A binder for this site on the DUF4269 domain-containing protein from Sphingobacterium has to suit a mixed surface. Leucines and alanines, mostly on helices, lie beside glycines and a few charged side chains, and both ends of the chain come close by. The chemical problem is to cover the nonpolar parts without burying polar groups that have no partner.

Target sequence: MHLPNFEDIAYLQSGSPLQQQAYAILRDFRVMEILQDFNPILIGTIPLDIAIANSDLDIACEVYDLQLFADHVAKHFARFNAYQFNRKWIREKEVGIVNFILMGIPVELYGEGRPVPEQYGYRHLVVEAKLLASGGEGLKREVIRLKEQGLKTEPAFAQALNLEGDPYENILLLV

The starting design was a 113-residue nanobody (VHH): QVQLVESGGGLVQPGRSLRLSCAASGYRLSLRINAWYRQAPGKQRELVASIIGRNFTNYADSVKGRFTISRDNGKNTVYLQMNSLKPEDTAVYYCNVGDDGYWGQGTQVTVSS

Folding the sequences together gives this model.
């Protein structure tokens, strides 16, 4: 089946109104270009066209030197509202998480010391894109309905597909 | 260990129907994406129909309304019901599981007067 090239945001130009807005914001503020040394990929609900109200721009980055990443993102993004940089331990790795608001849209940068295609966020993006392509508009509507009820994305897919166990691990087995 | 056995192809006249079957062994079809692809001579393989979960389906525009994908979990078998067949439906039809490396050998469907 054919999926967008998620490594390039150009596919957003021909998408939904929210996807087109996301494209324009990322282009106008040069977000992906600023992050180019960290191999950035837009992930999450906007690439999938399943975003609900107040959706985030989630960007996965390949980051081995968290101090270098922190200095770089602060130089370019600390001027934006609600800017924060946090170090956290996730799945036995120290990661960098950047949050700020750009043109009223929350942005989250996620820096982890492995190639982005190996990160959970990207792996979920690809699997969920395949599920949506295979399940058509019916699956898309059901996932959106469940997210509007308060479920996060992977739990929403798991409930729609009657998948038992840990949704974040077990969704990866469907493809 | 995964085996996919396709059946049901053949030669039929335009306007007739065929039902393709793909029986799987080695794991449960209900846990993966199931799909039918087809390839006409000299063309790229294209998706015809897909099913995930209990009843979420998608179809190529060229077959919408004429073809129906379904799955019988008890028999661990996915089907493609092909109605109102046209000469342009002539192709080798392939069963696919998981969108990755598991393919059947294919079954020929020929629609001709």
């Amino acid at each position: 089946m054919h999926l967008p090239n998620f490594e390039d945001i150009a596919y957003l130009q021909s998408g939904s109104p929210l996807q087109q807005q996301a494209y324009a914001i990322l282009r106008d503020f040069r977000v992906m270009e600023i992050l180019q040394d960290f191999n950035p990929i837009l992930i999450g609900t906007i690439p999938l066209d399943i975003a609900i109200a107040n959706s985030d721009l989630d960007i996965a980055c390949e980051v081995y030197d968290l101090q270098l990443f922190a200095d770089h993102v602060a130089k370019h993004f600390a001027r934006f509202n609600a800017y924060q940089f946090n170090r956290k331990w996730i799945r036995e790795k120290e990661v960098g998480i950047v949050n700020f608001i750009l043109m009223g849209i929350p942005v989250e940068l996620y820096g982890e010391g492995r190639p982005v295609p190996e990160q959970y966020g990207y792996r979920h993006l690809v699997v969920e894109a395949k599920l949506l392509a295979s399940g058509g508009e019916g699956l898309k509507r059901e996932v959106i309905r469940l997210k509007e009820q308060g479920l996060k994305t992977e739990p929403a897919f798991a409930q729609a597909l009657n998948l038992e166990g840990d949704p974040y691990e077990n969704i990866l087995l469907l493809v | 260990q995964v085996q996919l056995v396709e059946s049901g192809g053949g030669l039929v006249q335009p306007g007739r129907s065929l039902r393709l079957s793909c029986a799987a062994s080695g794991y449960r079809l209900s846990l993966r994406i199931n799909a039918w692809y087809r390839q006409a001579p000299g063309k790229q393989r294209e998706l015809v129909a897909s099913i995930i979960g209990r009843n979420f389906t998608n179809y190529a525009d060229s077959v919408k309304g004429r073809f129906t994908i379904s799955r019988d979990n008890g028999k661990n078998t996915v089907y493609l019901q092909m109605n109102s067949l046209k000469p342009e439906d002539t192709a080798v039809y392939y069963c696919n599981v998981g969108d990755d490396g598991y393919w059947g050998q294919g079954t020929q469907v020929t629609v001709s007067s």

Residues are numbered sequentially along each chain, not by an antibody scheme. All structures and effects on binding described here were computed, and none was measured. Each candidate was made from the working design, the best so far, and ranked against it. Mutations always refer to the binder.

F56->M, in CDR2, ranked far lower than the starting design. The phenylalanine had lain across target G135, G138, L139, E142, A160 and L161, whereas the methionine variant could not be placed reliably. Glycines leave room for a flat ring to approach a helix, and a flexible chain may have been a poor substitute.

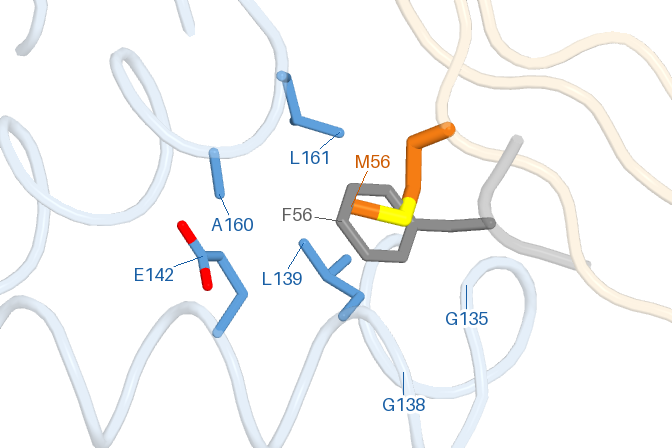
F56->M near target G135, G138, L139 and L161, with the old side chain in gray, the new one in orange and target residues in blue. Here and below, any dashes link polar atoms that lie close in one sampled model; only those that persist from model to model count as bonds in the text.

F56->L also ranked far lower, and its binding mode was uncertain. Leucine kept the position hydrophobic but replaced the ring with a branched group, so hydrophobicity alone seemed insufficient for this patch.

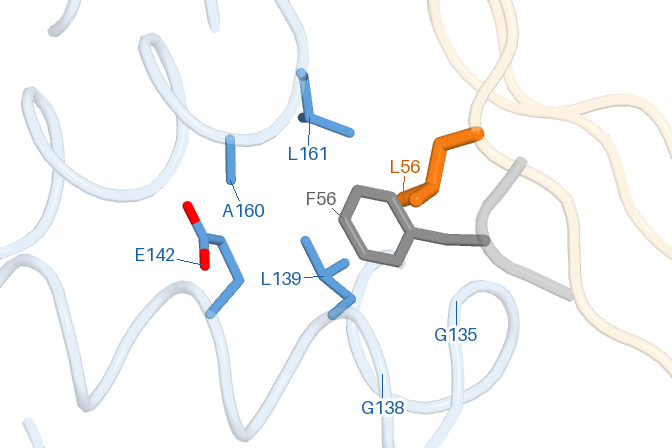
F56->L beside target G135, G138, L139, E142, A160 and L161.

With R32->K in CDR1, the candidate ranked higher and became the working design. Like arginine, lysine hydrogen-bonded to the backbone of target L173 and V175 and rested against L174. Both offer a positive donor on a long stem, well suited to the backbone oxygens at the target's C-terminus. The residue's contacts were unchanged and did not explain the preference.

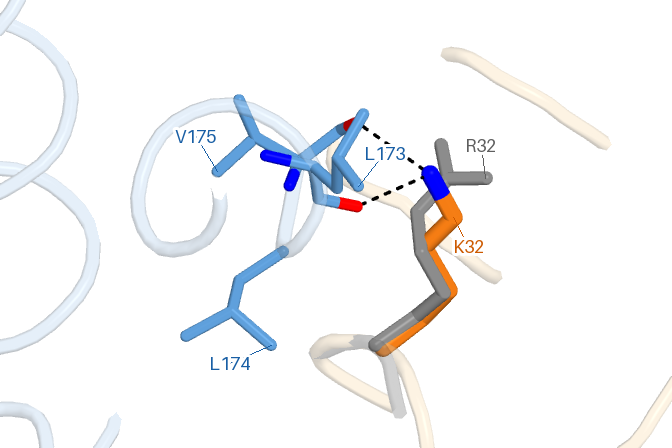
R32->K with target L173, L174 and V175.

F56->A ranked lower. Alanine only grazed target L161, and the binder shifted. Binder I33 left target S134, Y37 lost its hydrogen bond to the target M1 backbone, and N58 traded a bond to the target A133 backbone for one to that of S134, also touching G135. Losing the ring's coverage plausibly caused the drop, though the contacts did not show why alanine fared better than methionine or leucine.

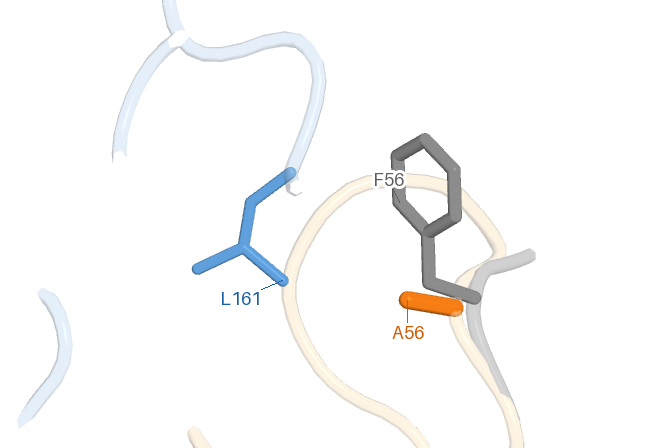
F56->A near target L161, with the old binder laid onto the new pose.

Elsewhere in CDR2, N58->L ranked far lower. Asparagine had hydrogen-bonded to the target A133 backbone, paired backbone to backbone with S134 and touched G136. Leucine, whose side chain cannot hydrogen-bond, merely leaned on G135. Binder G98 and D99 found new bonds to target K130 and S134, respectively, but I33, Y37 and I52 each lost contact with part of the site. The amide may have helped hold the whole interface in register.

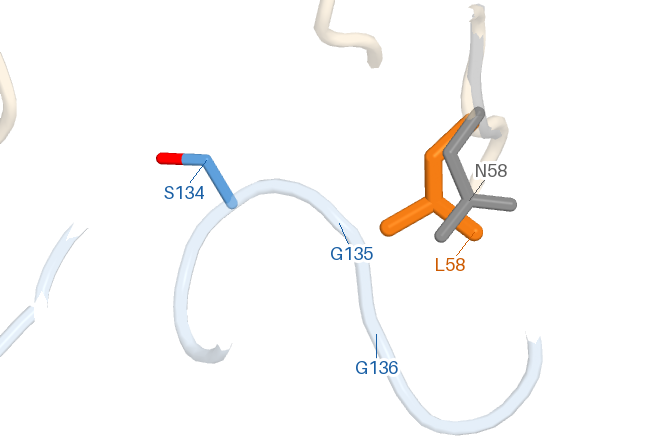
N58->L with target S134, G135 and G136, the old binder laid onto the new pose.

The I51->P candidate ranked far lower and gave no dependable complex. This CDR2 isoleucine had only brushed target S134, so lost contact explained little. Proline removes a backbone NH and restricts the chain, and it probably distorted the stretch carrying binder S50 and I52.

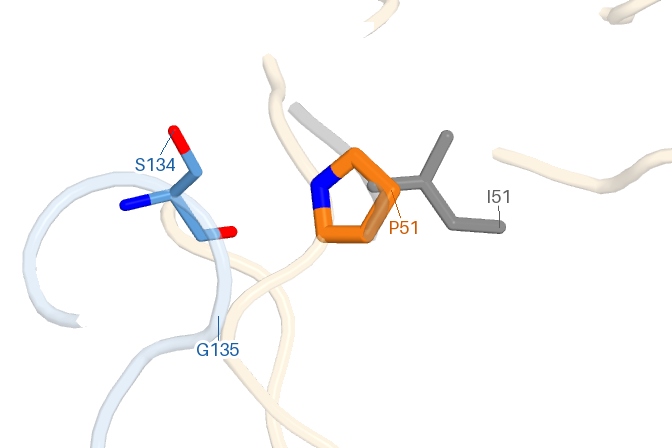
I51->P near target S134 and G135, with the variant laid onto the earlier design's pose.

L31->E + F56->D ranked far lower, with the binder's position unresolved. L31, in CDR1, had been in marginal contact with target L173 and L174. Both mutations put negative charge beside nonpolar surface, and aspartate at 56 may also have been repelled by target E142. Their effects could not be separated.

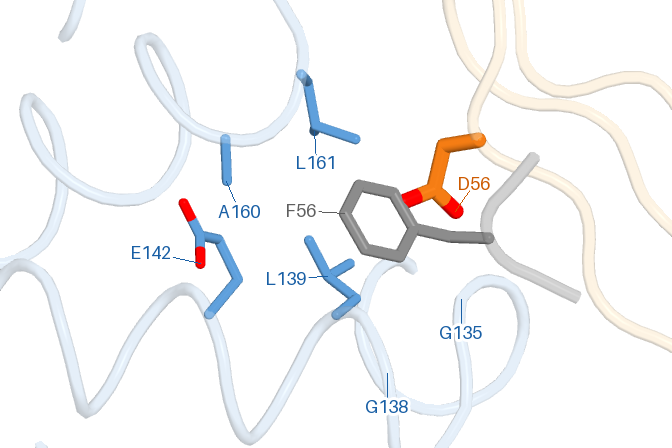
F56->D with target G135, G138, L139, E142, A160 and L161.

Combining K32->L + D99->E gave a candidate that ranked far lower and had no trustworthy pose. Leucine could not supply the lysine's hydrogen bonds to the target's C-terminal backbone. In CDR3, D99 had formed a salt bridge with target K130, and glutamate kept that charge on a longer arm. The pair alone did not reveal which change mattered.

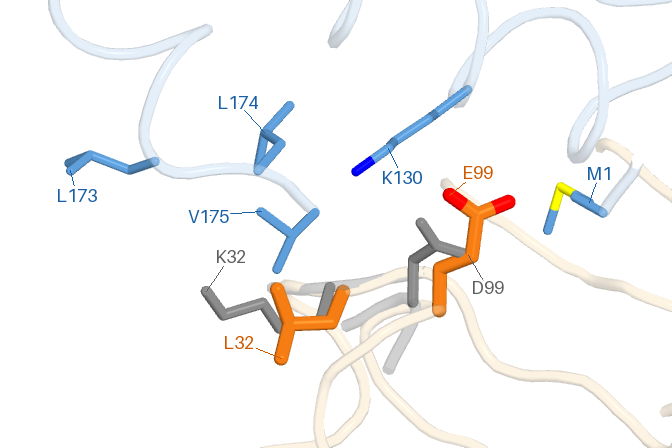
K32->L + D99->E with target M1, K130, L173, L174 and V175.

I33->F, in CDR1, ranked far lower. Isoleucine had nestled against target K130, L131 and S134 while its backbone hydrogen-bonded to that of L174. No convincing complex emerged with phenylalanine, whose ring may have been too large for the space between the helix and the target's tail.

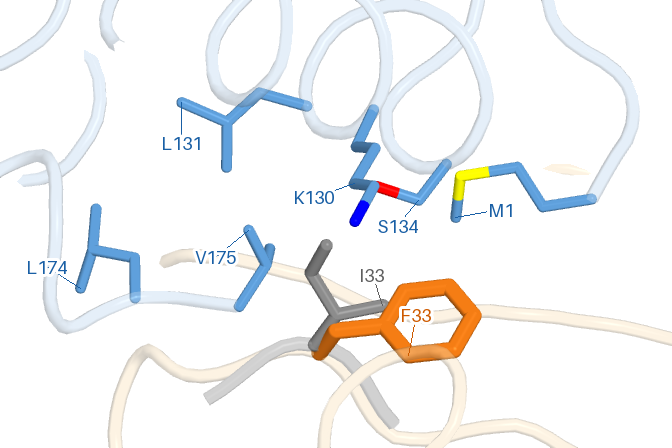
I33->F among target K130, L131, S134, L174 and V175.

The CDR2 pair I52->V + N58->I ranked far lower, and the model could not settle on a placement. Valine shortened a side chain that had contacted target L131, S134 and L161, while isoleucine removed the amide at 58. The earlier N58->L result made the latter a reasonable suspect, although neither mutation was isolated here.

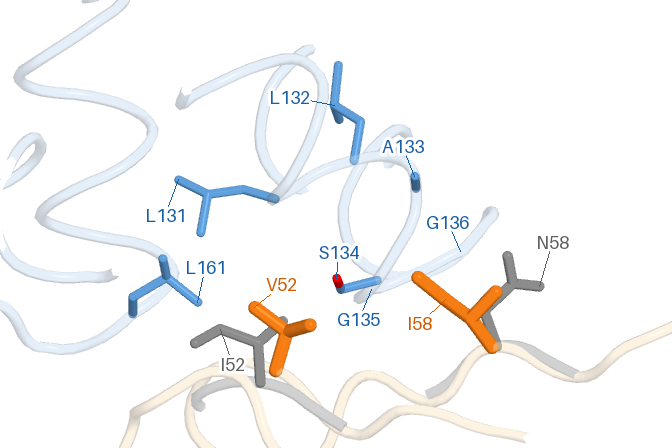
I52->V + N58->I near target L131, A133, S134, G136 and L161, with the variant laid onto the earlier design's pose.

N58->D ranked lower. Aspartate stayed against target G136, but the hydrogen bonds to A133 and S134 disappeared, and a new contact between binder D99 and target M1 did not compensate. Aspartate has nearly the shape of asparagine yet cannot donate to a backbone carbonyl, which pointed to the amide NH2 as the useful feature.

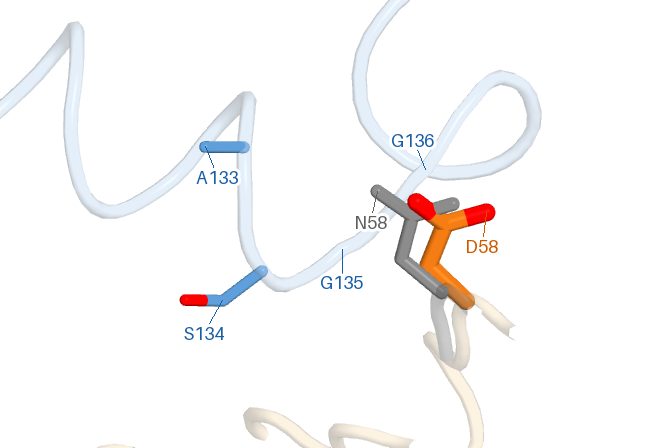
N58->D with target A133, S134, G135 and G136.

For S50->D, in CDR2, the result ranked far lower and the pose was doubtful. Serine had sat against target S134 and hydrogen-bonded to its backbone. A larger, charged group in such close quarters would probably be crowded and costly to strip of water.

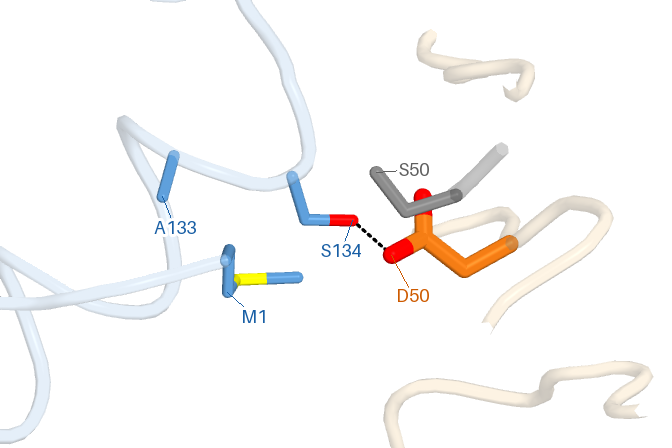
S50->D near target M1, A133 and S134.

K32->W + N58->S ranked far lower, without a credible docked structure. Both positions had hydrogen-bonded to the target backbone. Tryptophan replaced a flexible cation with a bulky ring, and serine may have been too short to reach target A133. Either could have been responsible.

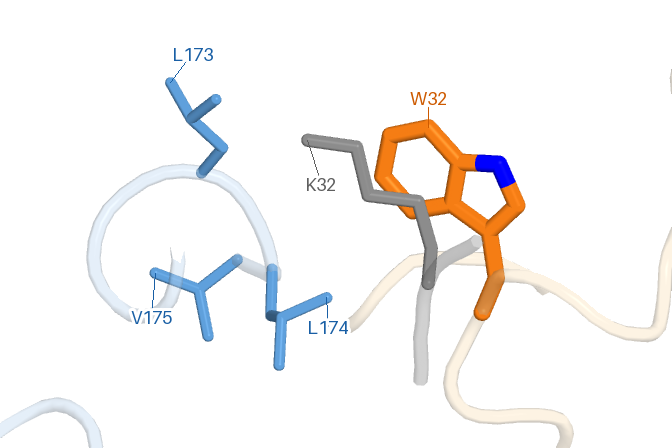
K32->W beside target L173, L174 and V175.

I33->L + D99->S likewise ranked far lower. Leucine kept target S134 and the backbone bond to L174 but no longer packed against K130 or L131. Serine gave up the salt bridge and only skimmed target K130 and V175. Binder K32 and Y37 also lost their bonds to target V175 and M1, respectively. Both mutations thinned the contact around K130, so neither could be singled out.

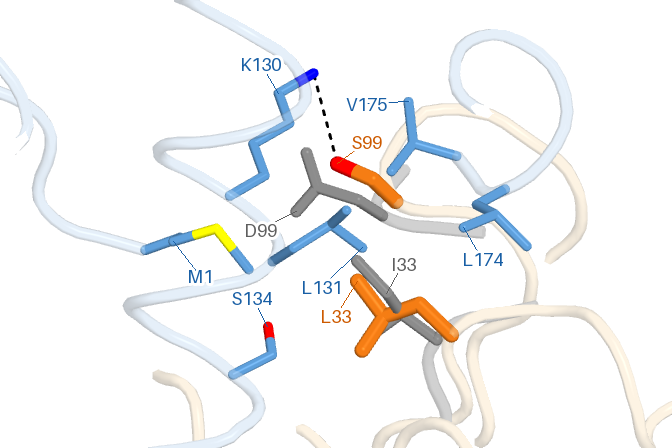
I33->L + D99->S with target K130, L131, S134, L174 and V175.

In CDR2, G53->M + F56->H ranked far lower. Where glycine had hardly met target L161, methionine reached L163 and L174, but histidine retained only L139 and L161 from the phenylalanine's patch. Binder I33 lost target S134 and its backbone bond to L174, and N58 moved from target A133 toward S134 and G135. The added bulk, the smaller polar ring or both may have pushed the binder out of register.

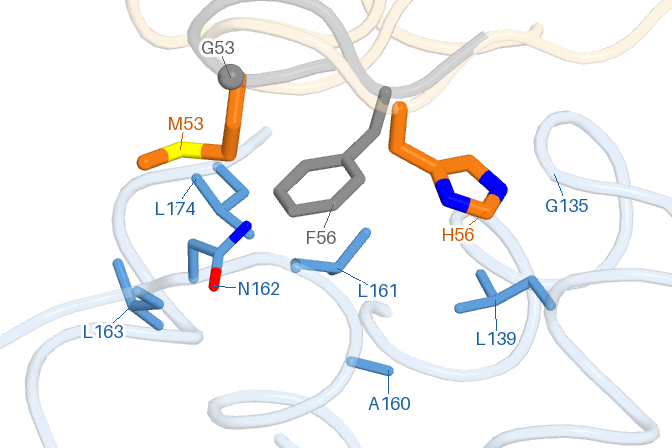
G53->M + F56->H near target G135, L139, L161, L163 and L174, with the old binder laid onto the new pose.

On its own, K32->L ranked far lower. Leucine still touched target L174, but the hydrogen bonds to L173 and V175 were gone, as was the backbone bond from neighboring binder I33 to L174. Despite the hydrophobic side chains in the target's tail, its backbone appeared to be the important partner. This mutation could by itself account for the earlier drop with K32->L + D99->E.

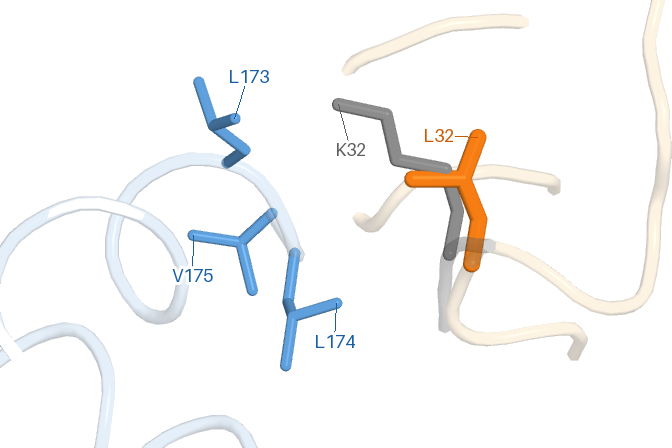
K32->L with target L173, L174 and V175.

I33->S ranked lower. Serine made only glancing contact with target S134 and L174, giving up the packing on K130 and L131 and the backbone bond. The penalty was milder than with phenylalanine, suggesting that this space tolerated underfilling better than overfilling.

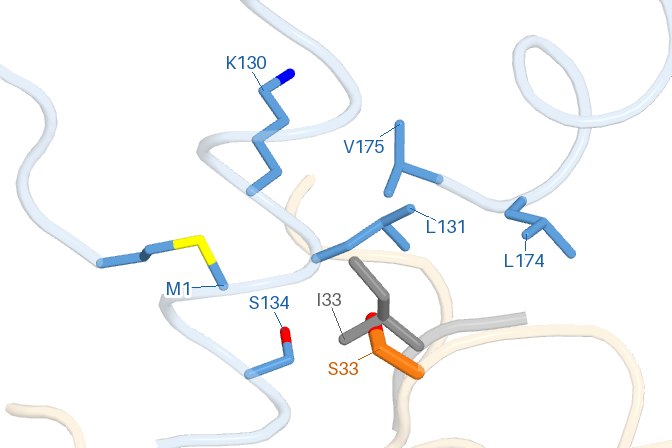
I33->S near target K130, L131, S134 and L174.

I52->V + D99->W ranked far higher and became the working design. Valine kept target S134 and L161, released L131 and picked up G135. Tryptophan gave up the salt bridge but spread over target M1, L3, K130 and A133, and binder framework residue L47 gained contact with M1. An indole can cover both nonpolar side chains and a lysine's hydrocarbon stem, which may be worth more than an exposed ion pair. Neither mutation was tested alone, however, so the gain belonged to the pair.

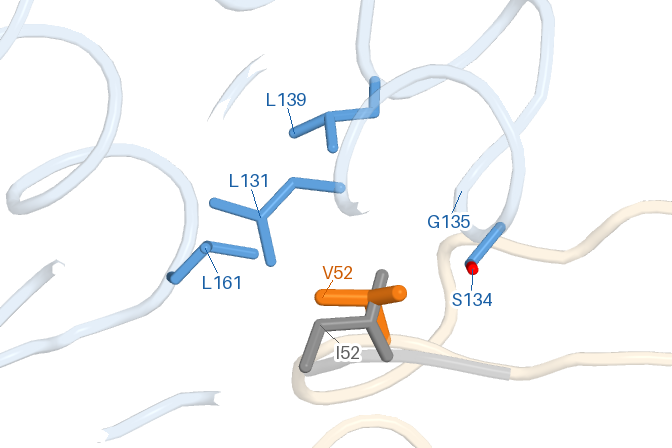
I52->V with target L131, S134, G135, L139 and L161.

That candidate was the best overall. It carried R32->K + I52->V + D99->W, ranked far higher than the start and had a confidently predicted interface.

Final sequence: QVQLVESGGGLVQPGRSLRLSCAASGYRLSLKINAWYRQAPGKQRELVASIVGRNFTNYADSVKGRFTISRDNGKNTVYLQMNSLKPEDTAVYYCNVGWDGYWGQGTQVTVSS

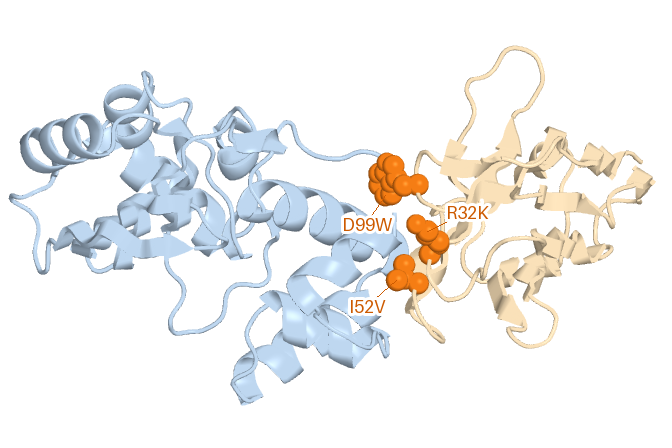
The whole final complex, with the target in pale blue, the binder in pale orange and side chains that differ from the start as orange spheres.

The predictions favored a binder that combined hydrogen bonds to the target's backbone with closely fitted nonpolar side chains. The polar anchors were a positive donor at binder 32, preferably lysine, for target L173 and V175, a small serine at 50 for S134, and asparagine at 58 for A133. The packing came from binder I33 against target K130, L131 and S134, and binder F56 across the patch from target G135 to L161. Valine at 52 together with tryptophan at 99 was preferred, extending coverage to the target's N-terminus with no salt bridge to K130. The changes to avoid, on these predictions, were leucine at 32 or 58, aspartate at 50 or 58, proline at 51, a bulky ring or a small polar residue at 33, and every replacement tried for the phenylalanine at 56.